Scientist: The target is the ribosomal-processing cysteine protease Prp from Blautia.

Target sequence: MIHVRVHKNGIEMYGHAECSVNGQDIVCAAISALTCSLINSLSDLAMENIRQETGSGMTVIAWQKLTDKGKLLVDSWYLSLLDINREYNCIKFI

Starting minibinder: MSPDERREALDRQKRRAEDIIRMLDEQIAIELAEGDDDAPTRLGMMRRIRAGALETIARVEAQ

Colleague: All the structures and binding changes here are computed rather than measured, by a model that predicts each interface and scores it.

Scientist: What does R48K do, in the binder's second helix?

Colleague: Arg48 lies against the target's Lys71 and forms a salt bridge with its Asp75. With lysine, predicted binding is greatly reduced, and the model cannot place the binder reliably. The charge is the same, so arginine's longer reach and forked tip probably matter.

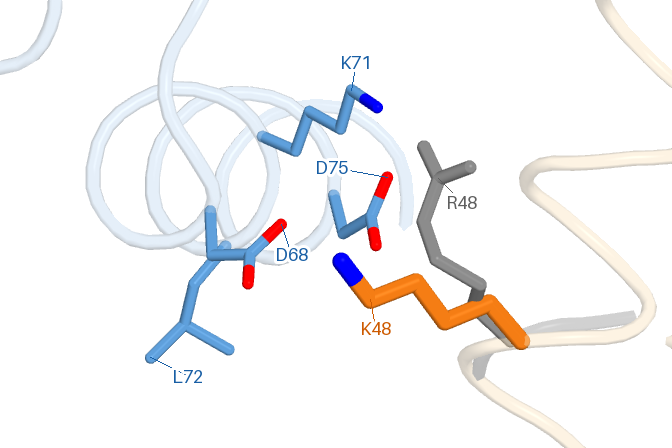
R48K is overlaid on the earlier pose, with the old side chain gray, the new one orange, and target residues including Lys71 and Asp75 blue. In every panel, a dashed line is a polar contact in that particular model; a bond that most other predictions lack is treated as absent in the text.

Scientist: And D38I, earlier in that helix?

Colleague: Asp38 pairs with the target's Arg5 and rests against its His7. This mutant is inferior to the starting design by the score. Ile38 makes no lasting contact, and the lost charge pair seems to outweigh gains elsewhere, including a salt bridge from binder Glu34 to target Lys92.

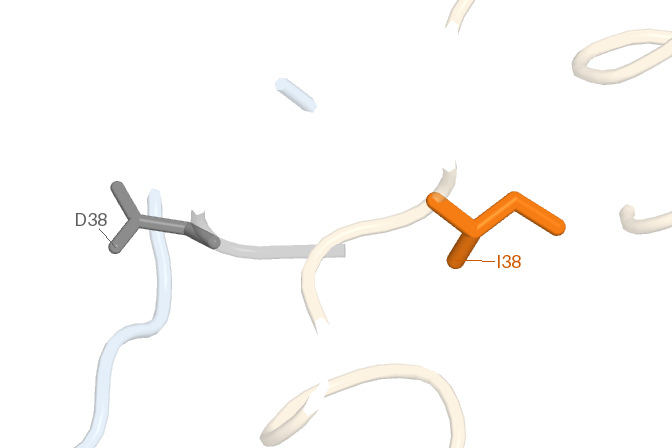
D38I is shown with the old binder overlaid on the new pose and no target residue near enough to draw.

Scientist: What about M45L together with I49M?

Colleague: Both sit in the second helix, where Met45 touches the target's Val6, Asp75 and Tyr78, and Ile49 its Asp75 and Leu79. Predicted binding falls sharply, and no dependable bound arrangement emerges. Both replacements are hydrophobic, which suggests a problem of shape, though neither can be blamed alone.

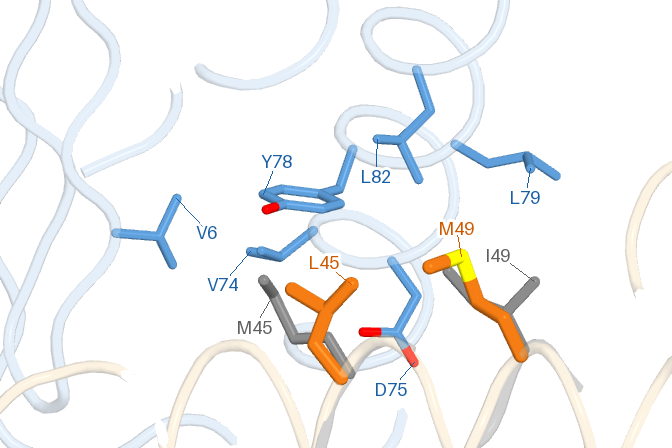
M45L and I49M appear with target residues including Val6, Asp75, Tyr78 and Leu79.

Scientist: Suppose the only replacement is M45F.

Colleague: That puts a ring where methionine meets the target's Val6, Asp75 and Tyr78. By the score it is far inferior to the start, and the binder's position becomes uncertain. A broad, rigid ring may not fit the space that flexible methionine occupies.

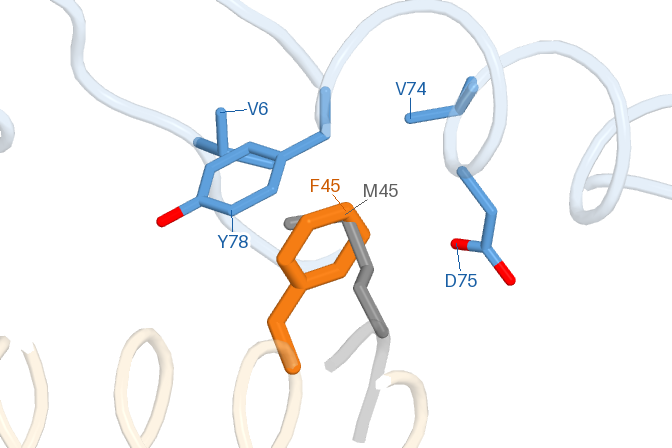
M45F is shown beside target Val6, Val74, Asp75 and Tyr78.

Scientist: How does I20E fare, in the binder's first helix?

Colleague: Ile20 rests on the target's Leu79. Glutamate reduces predicted binding greatly. It sits near the target's Asp83, so it probably trades a hydrophobic contact for repulsion between negative charges. Binder Gln27, Met45 and Met46 also lose some packing.

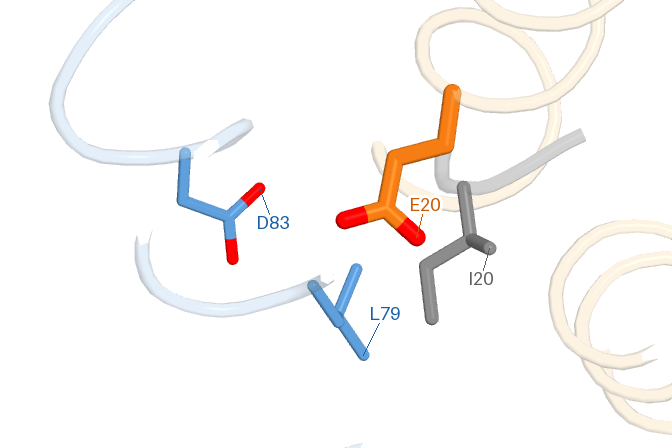
I20E is shown with target Leu79 and Asp83.

Scientist: What happens with M23W and M45H, one in each helix?

Colleague: Met23 covers the target's Leu82 and Arg86, while Met45 meets its Val6, Asp75 and Tyr78. The mutant scores as far inferior, with no trustworthy model of the complex. Tryptophan's bulk, histidine's polar ring or both could be responsible.

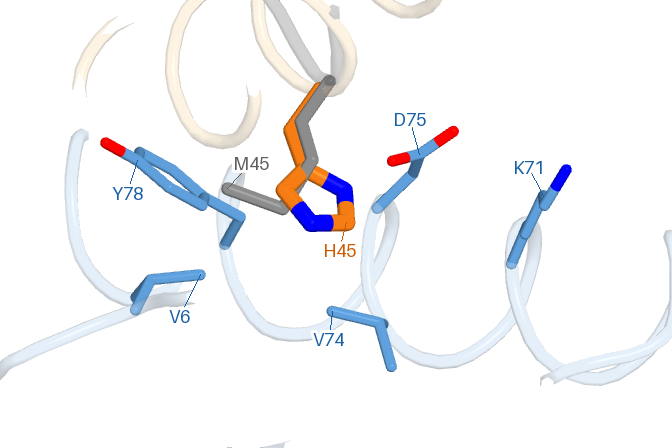
M45H is shown among target Val6, Lys71, Val74, Asp75 and Tyr78.

Scientist: And R48Q?

Colleague: This replaces the arginine touching the target's Lys71 and Asp75 with a neutral amide. Predicted binding drops far below that of the start, and the binder has no clear placement. Glutamine is shorter and cannot form a salt bridge, which again suggests that the arginine pairing is an anchor.

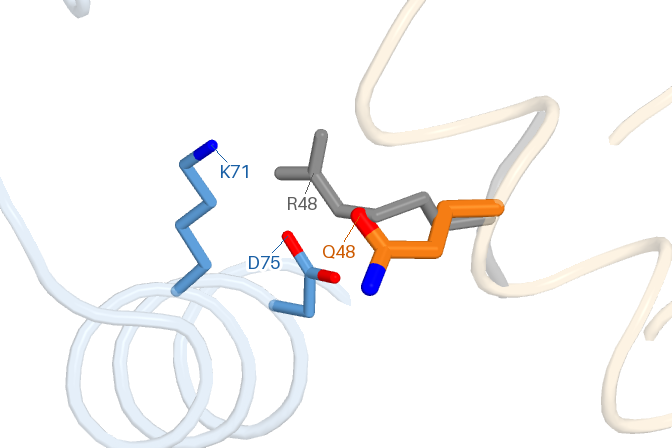
R48Q is overlaid on the earlier pose beside target Lys71 and Asp75.

Scientist: What does R42T do, in the second helix?

Colleague: Arg42 hydrogen-bonds to the backbone of the target's last residue, Ile94. Predicted binding is improved, making this the best design so far, and R42T is carried forward. Thr42 bonds instead to the backbone of target Val6, in a strand.

Binder Arg16 and Asp19 gain packing against target Arg86, and binder Ile20 against target Leu82, while binder Gln27, Met46 and Arg48 lose some. A short polar side chain may let the helices settle more favorably.

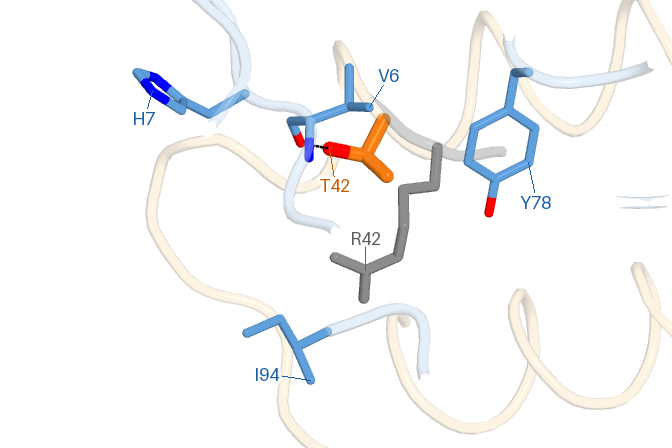
R42T is shown with target Val6, His7, Tyr78 and Ile94.

Scientist: On that background, what about A53Q with E55A?

Colleague: Neither Ala53 nor Glu55, late in the binder's second helix, has a consistent partner on the target. The pair is superior by the score, so both replacements join R42T in the best design so far. Gln53 only grazes target Leu79, Ala55 makes no lasting contact, and binder Ile20 loses its contact with that leucine. These contacts do not explain the gain, and neither replacement can take the credit alone.

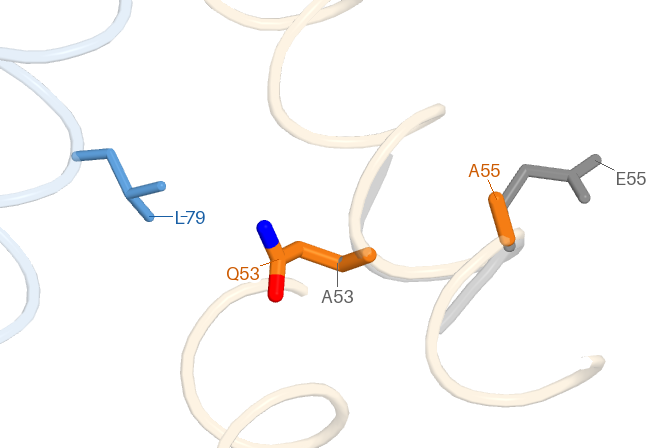
A53Q and E55A are shown with target Leu79.

Scientist: How does R48K behave in this design?

Colleague: Here Arg48 keeps its salt bridge to target Asp75 but no longer leans on target Lys71. Predicted binding is again greatly reduced, and the model finds no convincing way to seat the binder. The likely loss is therefore arginine's particular hydrogen-bonding geometry with the aspartate.

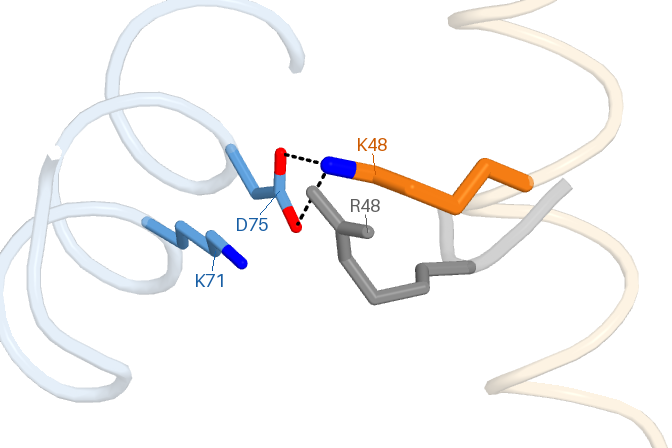
R48K is shown near target Lys71 and Asp75.

Scientist: What about reversing a charge in the first helix with R16E?

Colleague: Arg16 forms a salt bridge with the target's Asp83 and lies along its Arg86. The score ranks this mutant inferior to the best design so far. Glu16 packs and pairs with target Arg86, but the bridge to Asp83 is gone and binder Asp19 loses its own bridge to Arg86. The binder's acids may be competing for one partner.

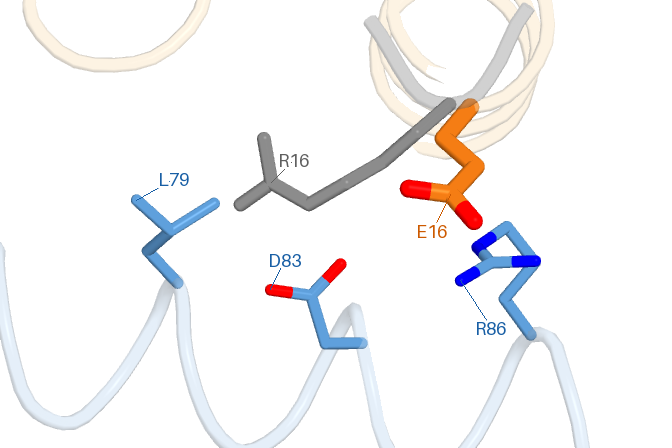
R16E is shown with target Leu79, Asp83 and Arg86.

Scientist: And M45I?

Colleague: Met45 still touches the target's Val6, Asp75 and Tyr78. Predicted binding is essentially unchanged, and methionine stays. Ile45 keeps Asp75 and Tyr78 but gives up Val6. Packing shifts nearby, with binder Thr41 reaching target His7 and binder Met46 reaching target Tyr78, which may compensate. The site apparently accepts at least one other aliphatic shape.

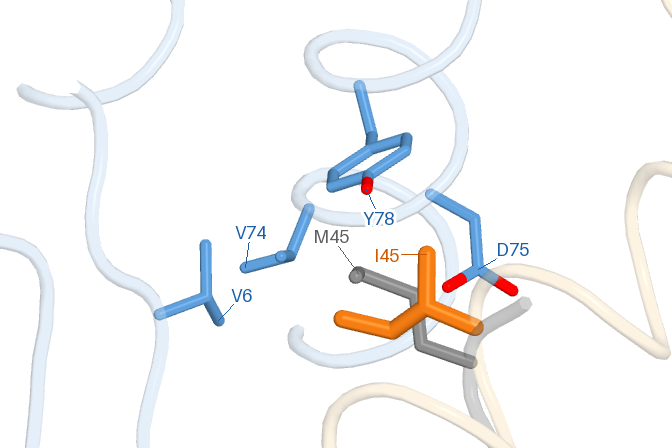
M45I is shown beside target Val6, Val74, Asp75 and Tyr78.

Scientist: What comes of T41E with G44A, both in the second helix?

Colleague: In this design Thr41 rests against the target's Lys8, in a loop, and Gly44 has no regular contact. The score is about level, so neither replacement is kept. Glu41 touches the same lysine without forming a salt bridge, and Ala44 finds no partner, so the interface seems little altered.

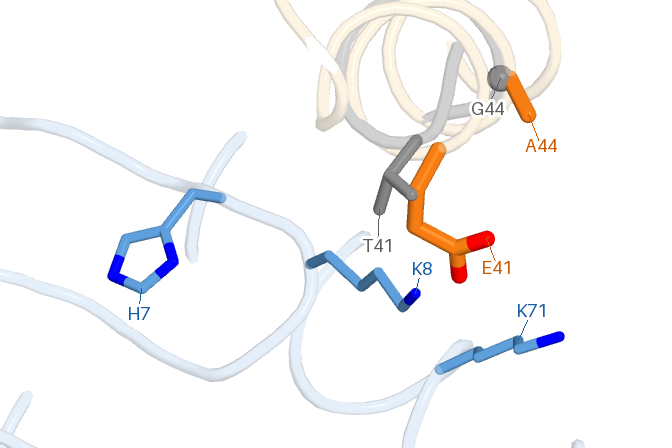
T41E and G44A are shown with target His7, Lys8 and Lys71.

Scientist: How about I20F?

Colleague: Ile20 now sits against the target's Leu82. With phenylalanine, predicted binding is much reduced. Yet the ring touches target Leu79, Leu82 and Asp83, so lost packing is not the explanation. Binder Arg16 ends up close to the like charge of target Arg86, and the extra bulk may disturb that charged patch.

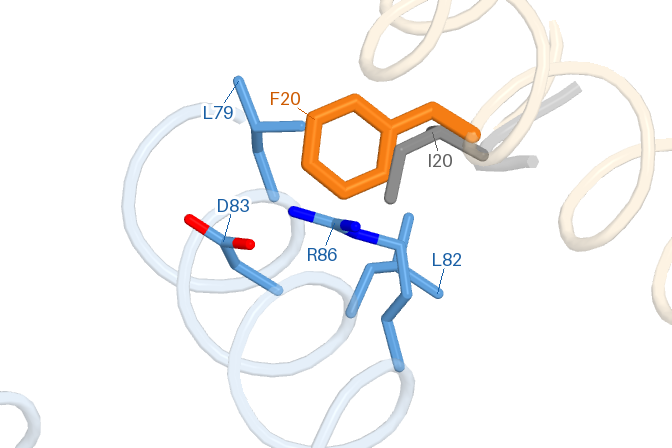
I20F is shown among target Leu79, Leu82, Asp83 and Arg86.

Scientist: And Q27R, farther along the first helix?

Colleague: Gln27 just brushes the target's Phe93. The replacement leaves predicted binding about the same and is not carried forward. Arg27 hydrogen-bonds to the backbone of Phe93 and lies against both it and target Ile94. Perhaps the cost of ordering a long side chain at the target's terminus cancels the benefit.

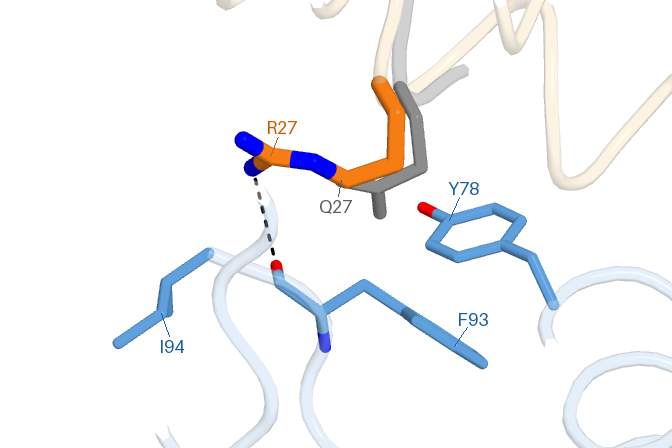
Q27R is shown with target Tyr78, Phe93 and Ile94.

Scientist: What do M23I and M45V do together?

Colleague: Met23 spans the target's Leu82, Asn85 and Arg86, and Met45 its Val6, Asp75 and Tyr78. Predicted binding is reduced. Ile23 only skims Leu82 and Arg86, Val45 retains just Tyr78, and binder Ile20 comes off target Leu82. The shorter, branched side chains probably lack reach, although their separate effects are unknown.

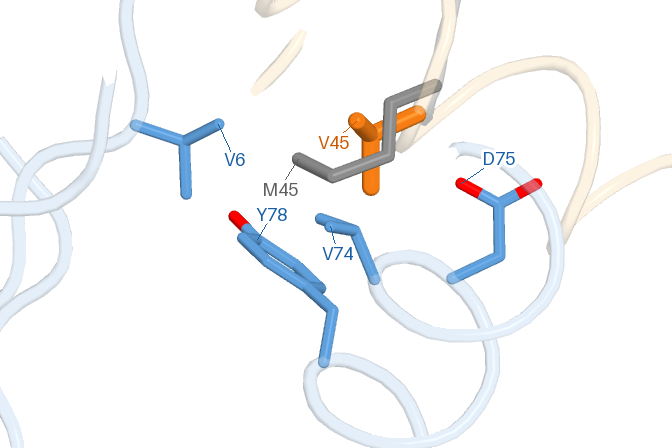
M45V is shown with target Val6, Val74, Asp75 and Tyr78.

Scientist: What about R16F with D19Q?

Colleague: In the first helix, Arg16 pairs with target Asp83 and Asp19 with target Arg86, and both lie against that arginine. This mutant is far inferior by the score, and its bound arrangement is unresolved. Removing both charges plausibly strips this patch of its salt bridges, though the new ring could also contribute.

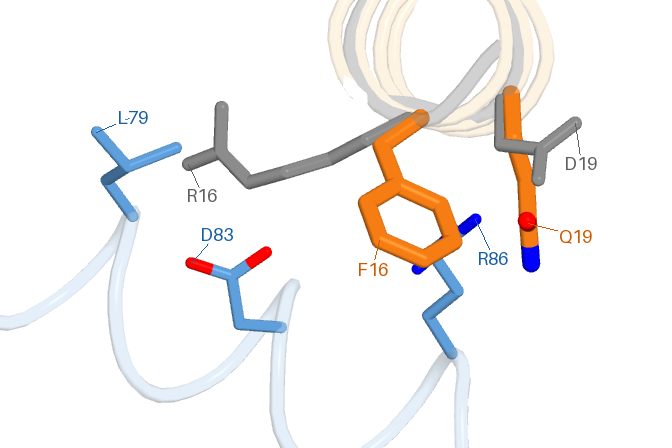
R16F and D19Q are overlaid on the earlier pose beside target Leu79, Asp83 and Arg86.

Scientist: And I20W with M23W?

Colleague: Binder Ile20 and Met23 share the target's Leu82, and Met23 also reaches its Asn85 and Arg86. Predicted binding falls steeply, and the model cannot settle on a complex. Two large rings about a helical turn apart may keep the binder from lying close to the target's helix.

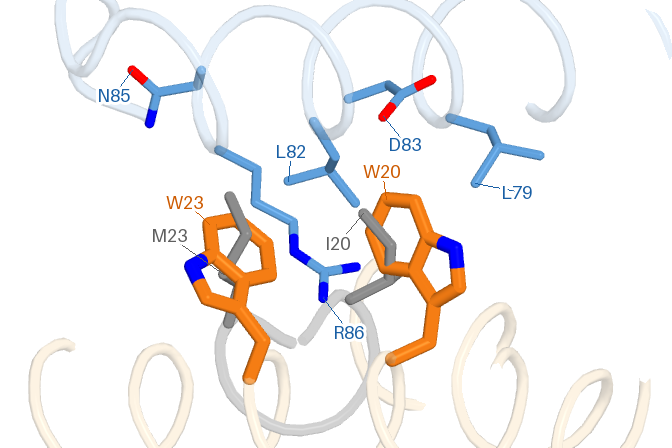
I20W and M23W are shown with target Leu79, Leu82, Asp83, Asn85 and Arg86.

Scientist: Which design ranks highest overall?

Colleague: The one carrying R42T, A53Q and E55A. Its predicted binding is greatly improved over the start, and its interface is modelled with confidence.

Its sequence is: MSPDERREALDRQKRRAEDIIRMLDEQIAIELAEGDDDAPTTLGMMRRIRAGQLATIARVEAQ

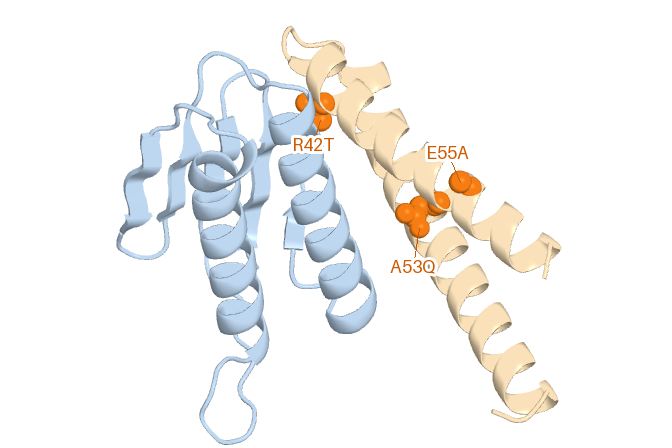
The whole final complex is shown with the target pale blue, the binder pale orange, and the side chains from R42T, A53Q and E55A as orange spheres.

Scientist: So what does this target want from a binder?

Colleague: The predictions favor a hydrophobic center of moderately sized side chains, bordered by matched charges. On the binder's first helix, Ile20, Met23 and Leu24 gather around target Leu82. On the second, Met45 and Ile49 cover target Asp75, Tyr78 and Leu79, with isoleucine scoring about as well as methionine at position 45.

Around that center, they favor binder Arg48 opposite target Asp75, where neither lysine nor glutamine substitutes. Binder Arg16, Asp19 and Asp38 complement target Asp83, Arg86 and Arg5, respectively. Threonine is preferred to arginine at binder position 42, where it bonds to the backbone of target Val6. Binder Gln53 and Ala55 are favored as a pair, for no evident structural reason.

The modelled results argue against breaking those charge pairs, placing an acid at binder position 20, or shortening Met23 and Met45 together. They also disfavor aromatic rings at positions 20 and 45, and M45L combined with I49M. Tryptophan at position 23 is suspect, though it appears only alongside other replacements. Added contacts alone, as with binder Phe20 or Arg27, do not ensure better predicted binding.